Fitting a nanobody to the edge of a LytTR domain

Exposed strands pose a double chemical problem for a binder. Their backbone needs well-aligned hydrogen-bond partners to replace water, while their greasy side chains need nonpolar cover of a matching shape. The site here, on an HTH LytTR-type domain-containing protein from Filimonas zeae, offered both kinds of surface, with helices alongside.

The target sequence: MLIEGGKIYSTVITTTESILIRKPLTQLHQTVGYVQFCRVHTAYVVSLDHIVFFTAELINLGSREVPIGRTYREAFYKRITFLGE

The starting nanobody: EVQLVESGGGLVQPGGSLRLSCAASGFTVSDYEIAWFRQAPGKEREGVSGINTDFRLTYYADSVKGRFTISSDNAKNTVYLQMNSLRPEDTAVYYCARLRVRGFSGGREEVYDYWGKGTLVTVSS

Computed backbone of the complex, before any changes:
């Protein structure tokens, strides 16, 4: 599961569907509150459970790849370490 | 050429310890995730633990957390799995594998491209 968003709208992307929600990405992420979601870019929140692999620059979710924003990388790595424990 | 060679397997009593080694050649271990997998007879191969020292990331399967410790000796180009408090259900062939990209996956078997031949660990009275 992936959430792609901007200033007005966000899209929840699953393996079978996309759901448009009139909420900014930051607000939607705060509202949903699921532990497995992590902001990784100004435009993307990913489900950590759906990551296939990642590199220094991108996250592979299987059918989709998303970039890792430079300012989000450290927090993302800390979340991965926490879940791997 | 890329090679991974496991060693350190053997027979041990329940509650005992073993340290497995994964000696790598043909690449620098700190650049890639190196992961341990295991396969018990009649079961699917499963991820156990992995490490990528460049990313400073490790992971452990829930079944081994607190008992197993993964580490790397980059000067020897070798990854270790310290296995403590061993149980009969830990009996398996243990494999080390390298992720196909310079990154981290956390044990999704299909994205590892080089595999060792395995080392047998038997935990039995």
């Amino acid at each position: 599961m992936l959430i792609e968003g901007g200033k007005i709208y966000s899209t929840v992307i699953t393996t079978t569907e996309s759901i448009l929600i009139r909420k900014p990405l930051t607000q939607l992420h705060q509202t949903v509150g699921y532990v497995q979601f992590c902001r990784v870019h100004t435009a993307y929140v990913v489900s950590l459970d759906h990551i296939v692999f990642f590199t220094a620059e991108l996250i592979n979710l299987g059918s989709r790849e998303v970039p890792i924003g430079r300012t989000y990388r450290e927090a993302f790595y800390k979340r991965i370490t926490f879940l791997g424990e | 050429e890329v090679q991974l060679v496991e060693s350190g397997g053997g027979l041990v009593q329940p509650g005992g310890s073993l340290r497995l080694s994964c000696a790598a050649s043909g690449f620098t271990v700190s650049d890639y995730e190196i992961a341990w997998f295991r396969q018990a007879p009649g079961k699917e191969r499963e991820g156990v633990s992995g490490i990528n020292t460049d990313f400073r990331l490790t992971y452990y399967a829930d079944s081994v957390k607190g008992r197993f410790t993964i580490s790397s000796d980059n000067a020897k180009n070798t990854v270790y799995l310290q296995m403590n408090s061993l149980r009969p259900e830990d009996t398996a062939v243990y494999y080390c594998a390298r992720l196909r990209v310079r990154g981290f996956s956390g044990g999704r078997e299909e994205v590892y491209d080089y595999w060792g031949k395995g080392t047998l660990v038997t935990v039995s009275s």

Residues are numbered sequentially along each chain, not by an antibody scheme. All structures and outcomes were computed, and none was confirmed by experiment. Each design was made by editing the template, meaning the best binder up to that point.

The first edit was Phe104Gly, in the binder's CDR3. Phe104 lay against the target's Phe54, and their backbones shared a hydrogen bond. The variant was predicted to perform worse than the template, and it had no reliable bound pose. Glycine can still make backbone bonds, so the likely cost was the missing ring, perhaps along with a floppier loop.

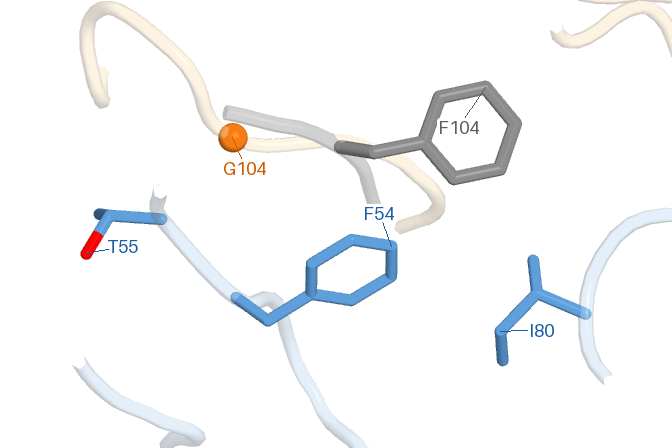
Phe104Gly laid onto the template's pose near target Phe54, Thr55 and Ile80, with the old side chain gray, the new one orange and the target's residues blue. Throughout, dashed lines are the polar contacts of just the one model drawn; the description keeps to bonds found in a majority of the models.

Arg102Pro changed a CDR3 residue that only grazed the target's Thr55. Predicted binding was, tentatively, unchanged. Proline grazed Thr55 too, suggesting that arginine's charge contributed little and that the loop could accept a rigid residue here.

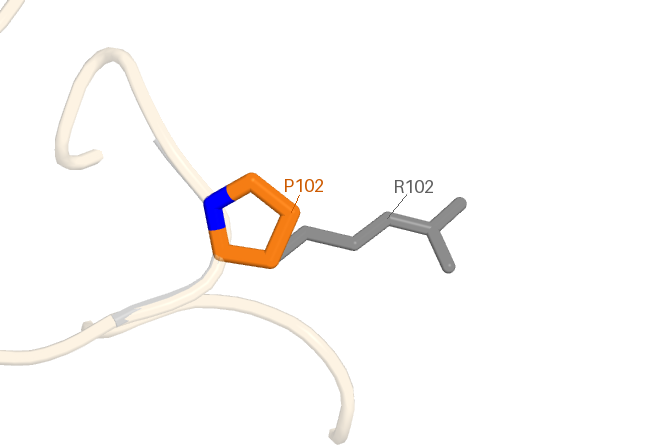
Arg102Pro, with no target residue close enough to draw.

Next came Phe55Val/Ser105Thr. The binder's Phe55, in CDR2, nestled among the target's Phe54, Thr55, Ala56 and Tyr77, while Ser105, in CDR3, hydrogen-bonded to the backbone of target Val52 and touched Phe53. Modelled binding was severely impaired, and no convincing complex emerged. Valine may have underfilled the ring's space, or threonine's extra methyl may have crowded the strand.

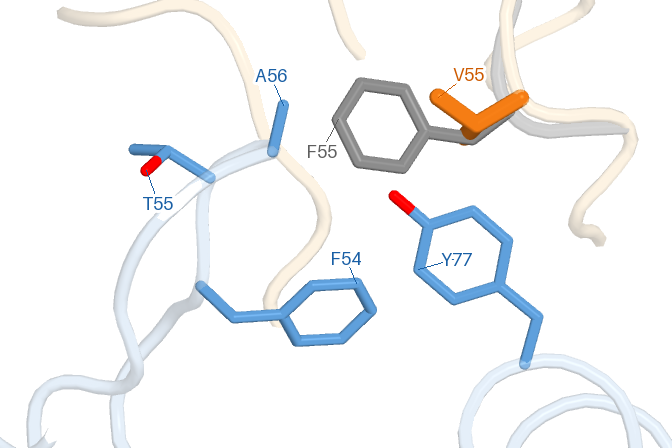
Phe55Val on the template's pose, with target Phe54, Thr55, Ala56 and Tyr77.

Glu33Ser altered a CDR1 residue with no lasting contact to the target. When it was introduced, predicted binding improved, and this design became the template. Serine made no steady contact either. Elsewhere, the binder's Leu57 lost touch with target Thr81, and its Arg108 lost backbone hydrogen bonds to Asp49 and Ile51. The contacts did not explain the gain.

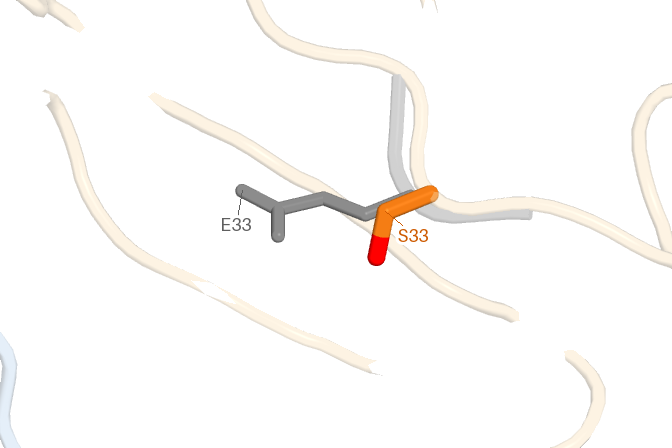
Glu33Ser, with no target residue within drawing range.

Leu57Tyr/Ser105Arg replaced a CDR2 leucine resting on the target's Phe54 and the serine bonded to its Val52. The variant performed far worse than the template in the prediction, with no dependable pose. A long, charged arginine seemed a poor fit so near the target's backbone, though tyrosine may have shared the blame.

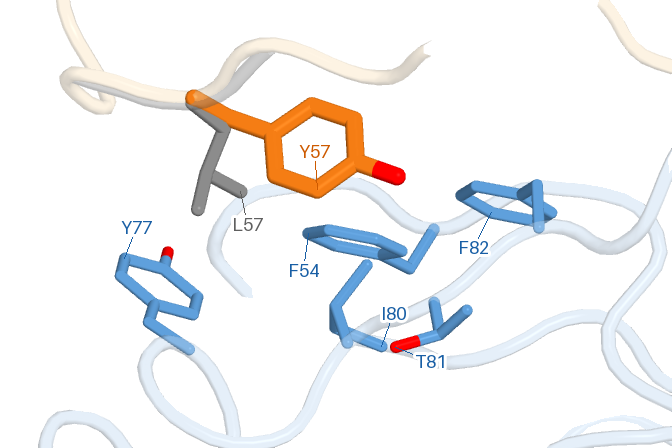
Leu57Tyr on the template's pose, with target Phe54, Tyr77, Ile80, Thr81 and Phe82.

In Tyr59Gln/Val101Thr/Gly106Glu, the old CDR2 tyrosine brushed the target's Phe82. In CDR3, the valine leaned on target Phe53 and Thr55, and the glycine just reached Val52. Computed binding appeared sharply reduced, and the binder could not be placed with confidence. Each edit put a more polar group near greasy surface, a plausible shared cost.

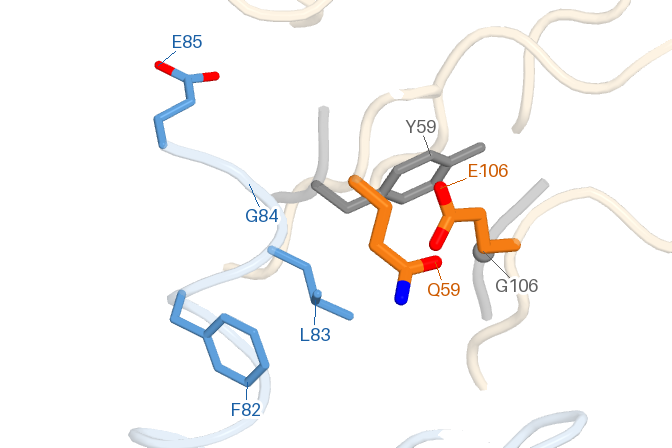
Tyr59Gln and Gly106Glu, with target Phe82, Leu83, Gly84 and Glu85.

Thr28Ser/Gly106Leu paired a CDR1 position lacking steady contact with that same glycine at the fringe of target Val52. Predicted binding was improved, and both edits were kept. Ser28 still had no regular partner, but Leu106 settled against the target's Ile80. The binder's Leu57 regained Thr81, and its framework residues Tyr60 and Lys65 formed hydrogen bonds to the backbone of Gly84 and Leu83, respectively. New hydrophobic cover was the likelier cause, although neither edit was tried alone.

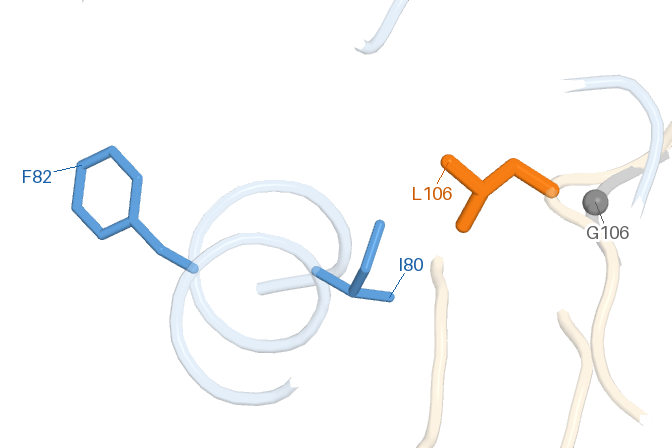
Gly106Leu, with target Ile80 and Phe82.

Leu57Tyr/Phe104Arg/Val111Leu reworked several nonpolar contacts. Leu57 touched the target's Phe54, Ile80 and Thr81; Phe104 held its backbone bond and covered Phe54 and Ile80; and Val111, in CDR3, met Phe53. With these edits, modelled binding declined steeply, leaving no trustworthy pose. Putting a charge in place of the ring at 104 was one suspect, and added bulk at 57 or 111 was another.

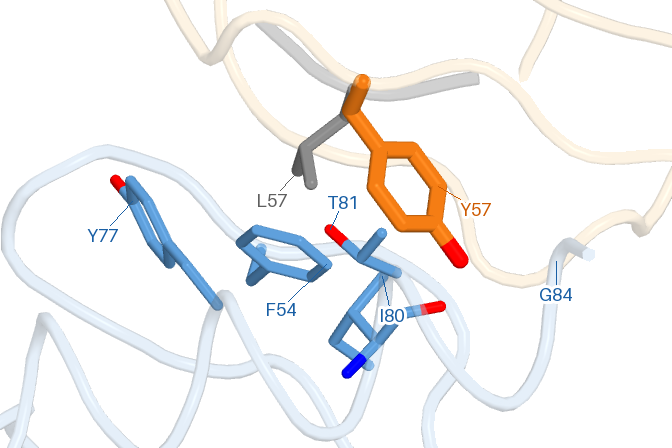
Leu57Tyr on the template's pose, with target Phe54, Tyr77, Ile80, Thr81 and Gly84.

Val111Ala trimmed the binder side chain that sat on target Phe53. The variant was predicted to outperform the template and replaced it. Alanine touched both Val52 and Phe53. The binder's Arg100 also gained contact with Phe53, Val101 with Thr55, and Arg108 recovered its bond to the Ile51 backbone. A smaller side chain probably let CDR3 sit closer to the strand.

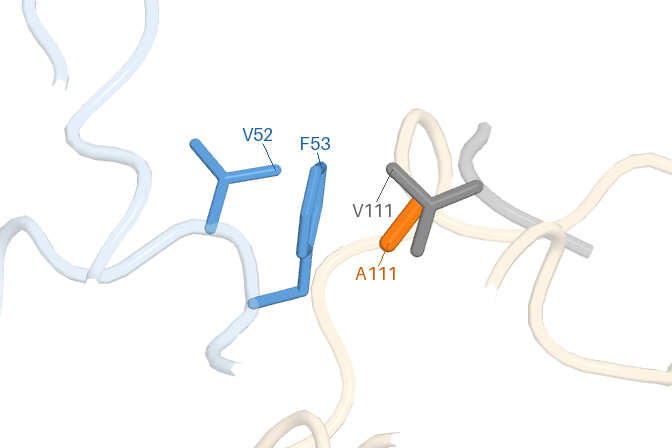
Val111Ala, with target Val52 and Phe53.

Ser105Val changed only the serine that bonded to target Val52 and touched Phe53. The tentative prediction was a large drop in binding, with no credible pose. Valine lacks a hydroxyl and branches close to the backbone, so it probably sacrificed the hydrogen bond and may have crowded the strand.

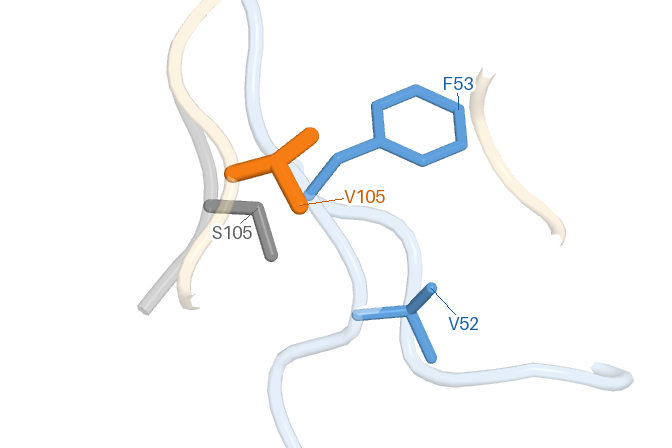
Ser105Val, with target Val52 and Phe53.

Arg102Glu reversed the charge on the binder residue that skimmed target Thr55. Computed binding was essentially unchanged, so the template stayed. Glutamate made the same faint contact. As with proline, the side chain seemed too peripheral to matter.

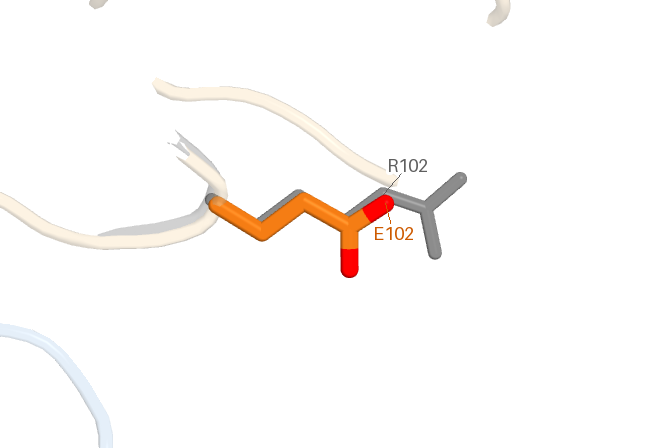
Arg102Glu, with no target residue near enough to show.

Leu57Phe put a ring where the binder's leucine met target Phe54, Ile80 and Thr81. Predicted binding held steady, and the edit was not kept. Phenylalanine retained Phe54 and Ile80 but traded Thr81 for Tyr77, while the binder's Val101 slipped off Thr55. This looked like an even exchange, and suggested that a ring alone did not explain the results with tyrosine.

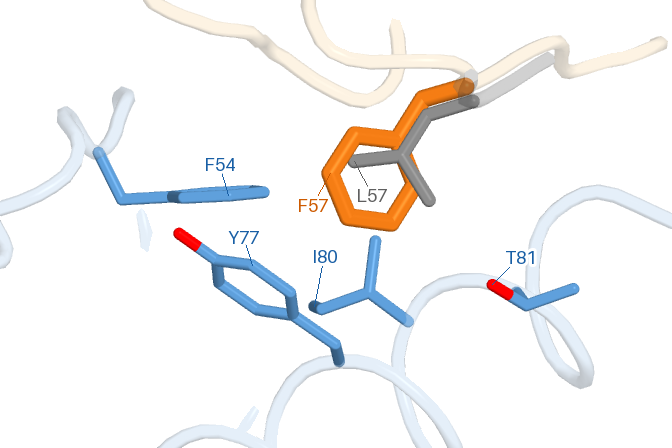
Leu57Phe, with target Phe54, Tyr77, Ile80 and Thr81.

Ala111Glu replaced the methyl group tucked against the target's Val52 and Phe53. The variant was predicted to perform far worse than the template. Glutamate kept only Val52, and the binder's Arg100, Val101 and Leu106 came away from Phe53, Thr55 and Ile80, respectively. A larger, charged group on this greasy patch probably pushed the loop outward.

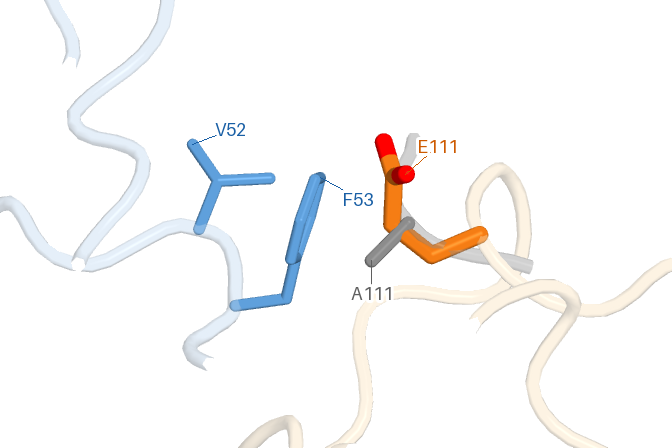
Ala111Glu, with target Val52 and Phe53.

Phe55Tyr/Thr58Ser/Leu99Phe followed. The binder's Phe55 still sat among target Phe54, Thr55, Ala56 and Tyr77, its CDR2 neighbor Thr58 skimmed Gly84, and Leu99, in CDR3, rested on Phe53. Modelled binding appeared greatly reduced, and no firm pose was found. Either the added hydroxyl at 55 or the ring at 99 could have overfilled a snug contact, but the edits were not separated.

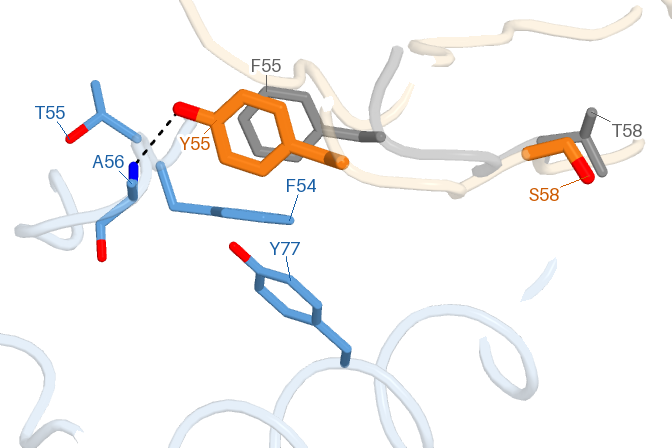
Phe55Tyr and Thr58Ser, with target Phe54, Thr55, Ala56 and Tyr77.

Ser105Trp returned to the binder's serine beside target Val52 and Phe53. Predicted binding was heavily impaired, with no reliable docking position. Like valine, tryptophan removed the hydroxyl and added bulk, which pointed again to a tight spot suited to a small hydrogen-bonding group.

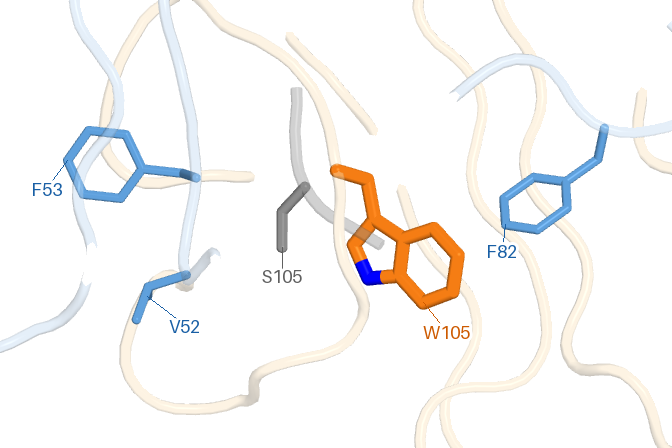
Ser105Trp, with target Val52, Phe53 and Phe82.

Asp54Gly/Leu57Phe/Arg100Lys spanned CDR2 and CDR3. The binder's Asp54 had no persistent contact, Leu57 lay on target Phe54, Ile80 and Thr81, and Arg100 touched Phe53. With these edits, predicted binding improved, and the design became the template. Phe57 again reached Phe54, Tyr77 and Ile80, neither Gly54 nor Lys100 held a steady contact, and Phe104 lost Ile80. Since Leu57Phe alone had been neutral, the gain presumably needed at least one of the other edits, but the contacts did not show why.

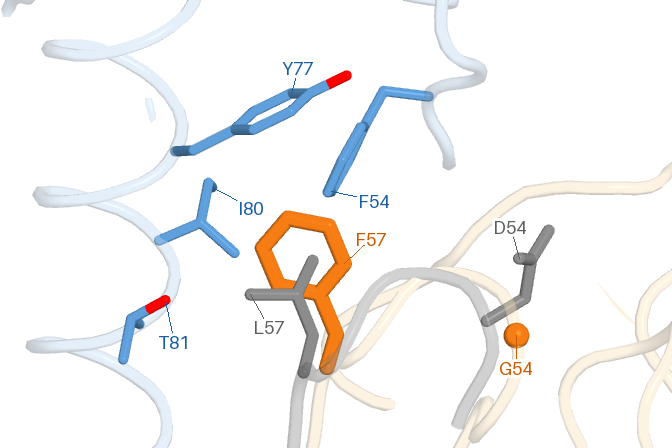
Leu57Phe and Asp54Gly, with target Phe54, Tyr77, Ile80 and Thr81.

Tyr59Asp/Phe104Tyr/Ser105Ala changed the binder's tyrosine on target Gly84, its phenylalanine paired with Phe54, and its serine bonded to Val52. The variant fell far below the template in the prediction and had no convincing pose. Loss of serine's hydroxyl fitted the earlier pattern, though the new charge at 59 or hydroxyl at 104 could also have hurt.

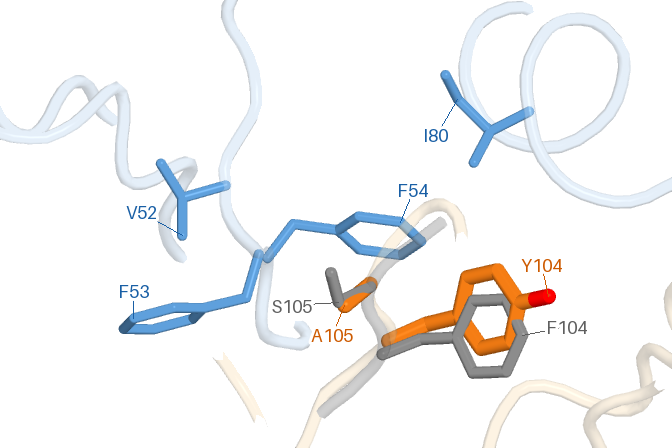
Phe104Tyr and Ser105Ala, with target Val52, Phe53, Phe54 and Ile80.

The best design overall carried Thr28Ser/Glu33Ser/Asp54Gly/Leu57Phe/Arg100Lys/Gly106Leu/Val111Ala. It was predicted to bind far better than the starting nanobody, and its interface was modelled with confidence.

Its sequence: EVQLVESGGGLVQPGGSLRLSCAASGFSVSDYSIAWFRQAPGKEREGVSGINTGFRFTYYADSVKGRFTISSDNAKNTVYLQMNSLRPEDTAVYYCARLKVRGFSLGREEAYDYWGKGTLVTVSS

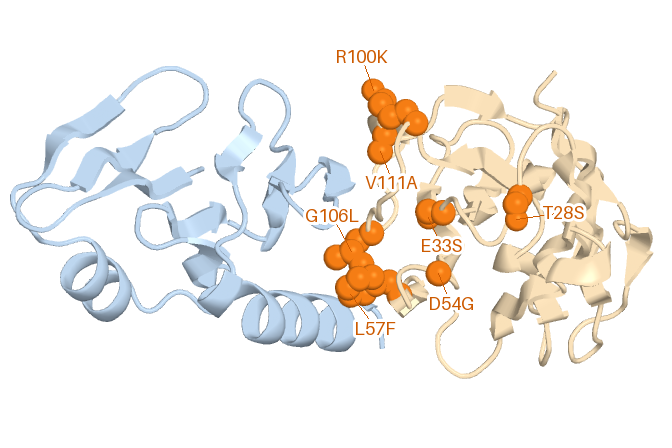
The final complex, with the target pale blue, the binder pale orange and side chains that differ from the start as orange spheres.

The predictions favored a binder that satisfied the backbone of the target's Val52–Phe54 strand while covering its side chains. Phe104 paired with Phe54, Ser105 supplied a small hydroxyl for the Val52 backbone, and alanine at 111 fitted against Val52 and Phe53, with Leu99 and Val101 also covering Phe53. Toward the helix, they favored nonpolar groups: Phe55 by Tyr77, leucine or phenylalanine at 57, and probably leucine at 106, on Ile80 and Leu83. At the edges, Arg108 bonded to the backbone of Asp49 and Ile51, and Tyr60 and Lys65 to that of Gly84 and Glu85.

Position 102 tolerated very different side chains, and serine was preferred to glutamate at 33 for reasons unseen. The predictions argued most clearly against stripping the ring from 104, replacing Ser105 with a larger nonpolar residue, or putting glutamate at 111. Tyrosine at 55, 57 or 104 also warranted caution, though it was only ever tried alongside other edits.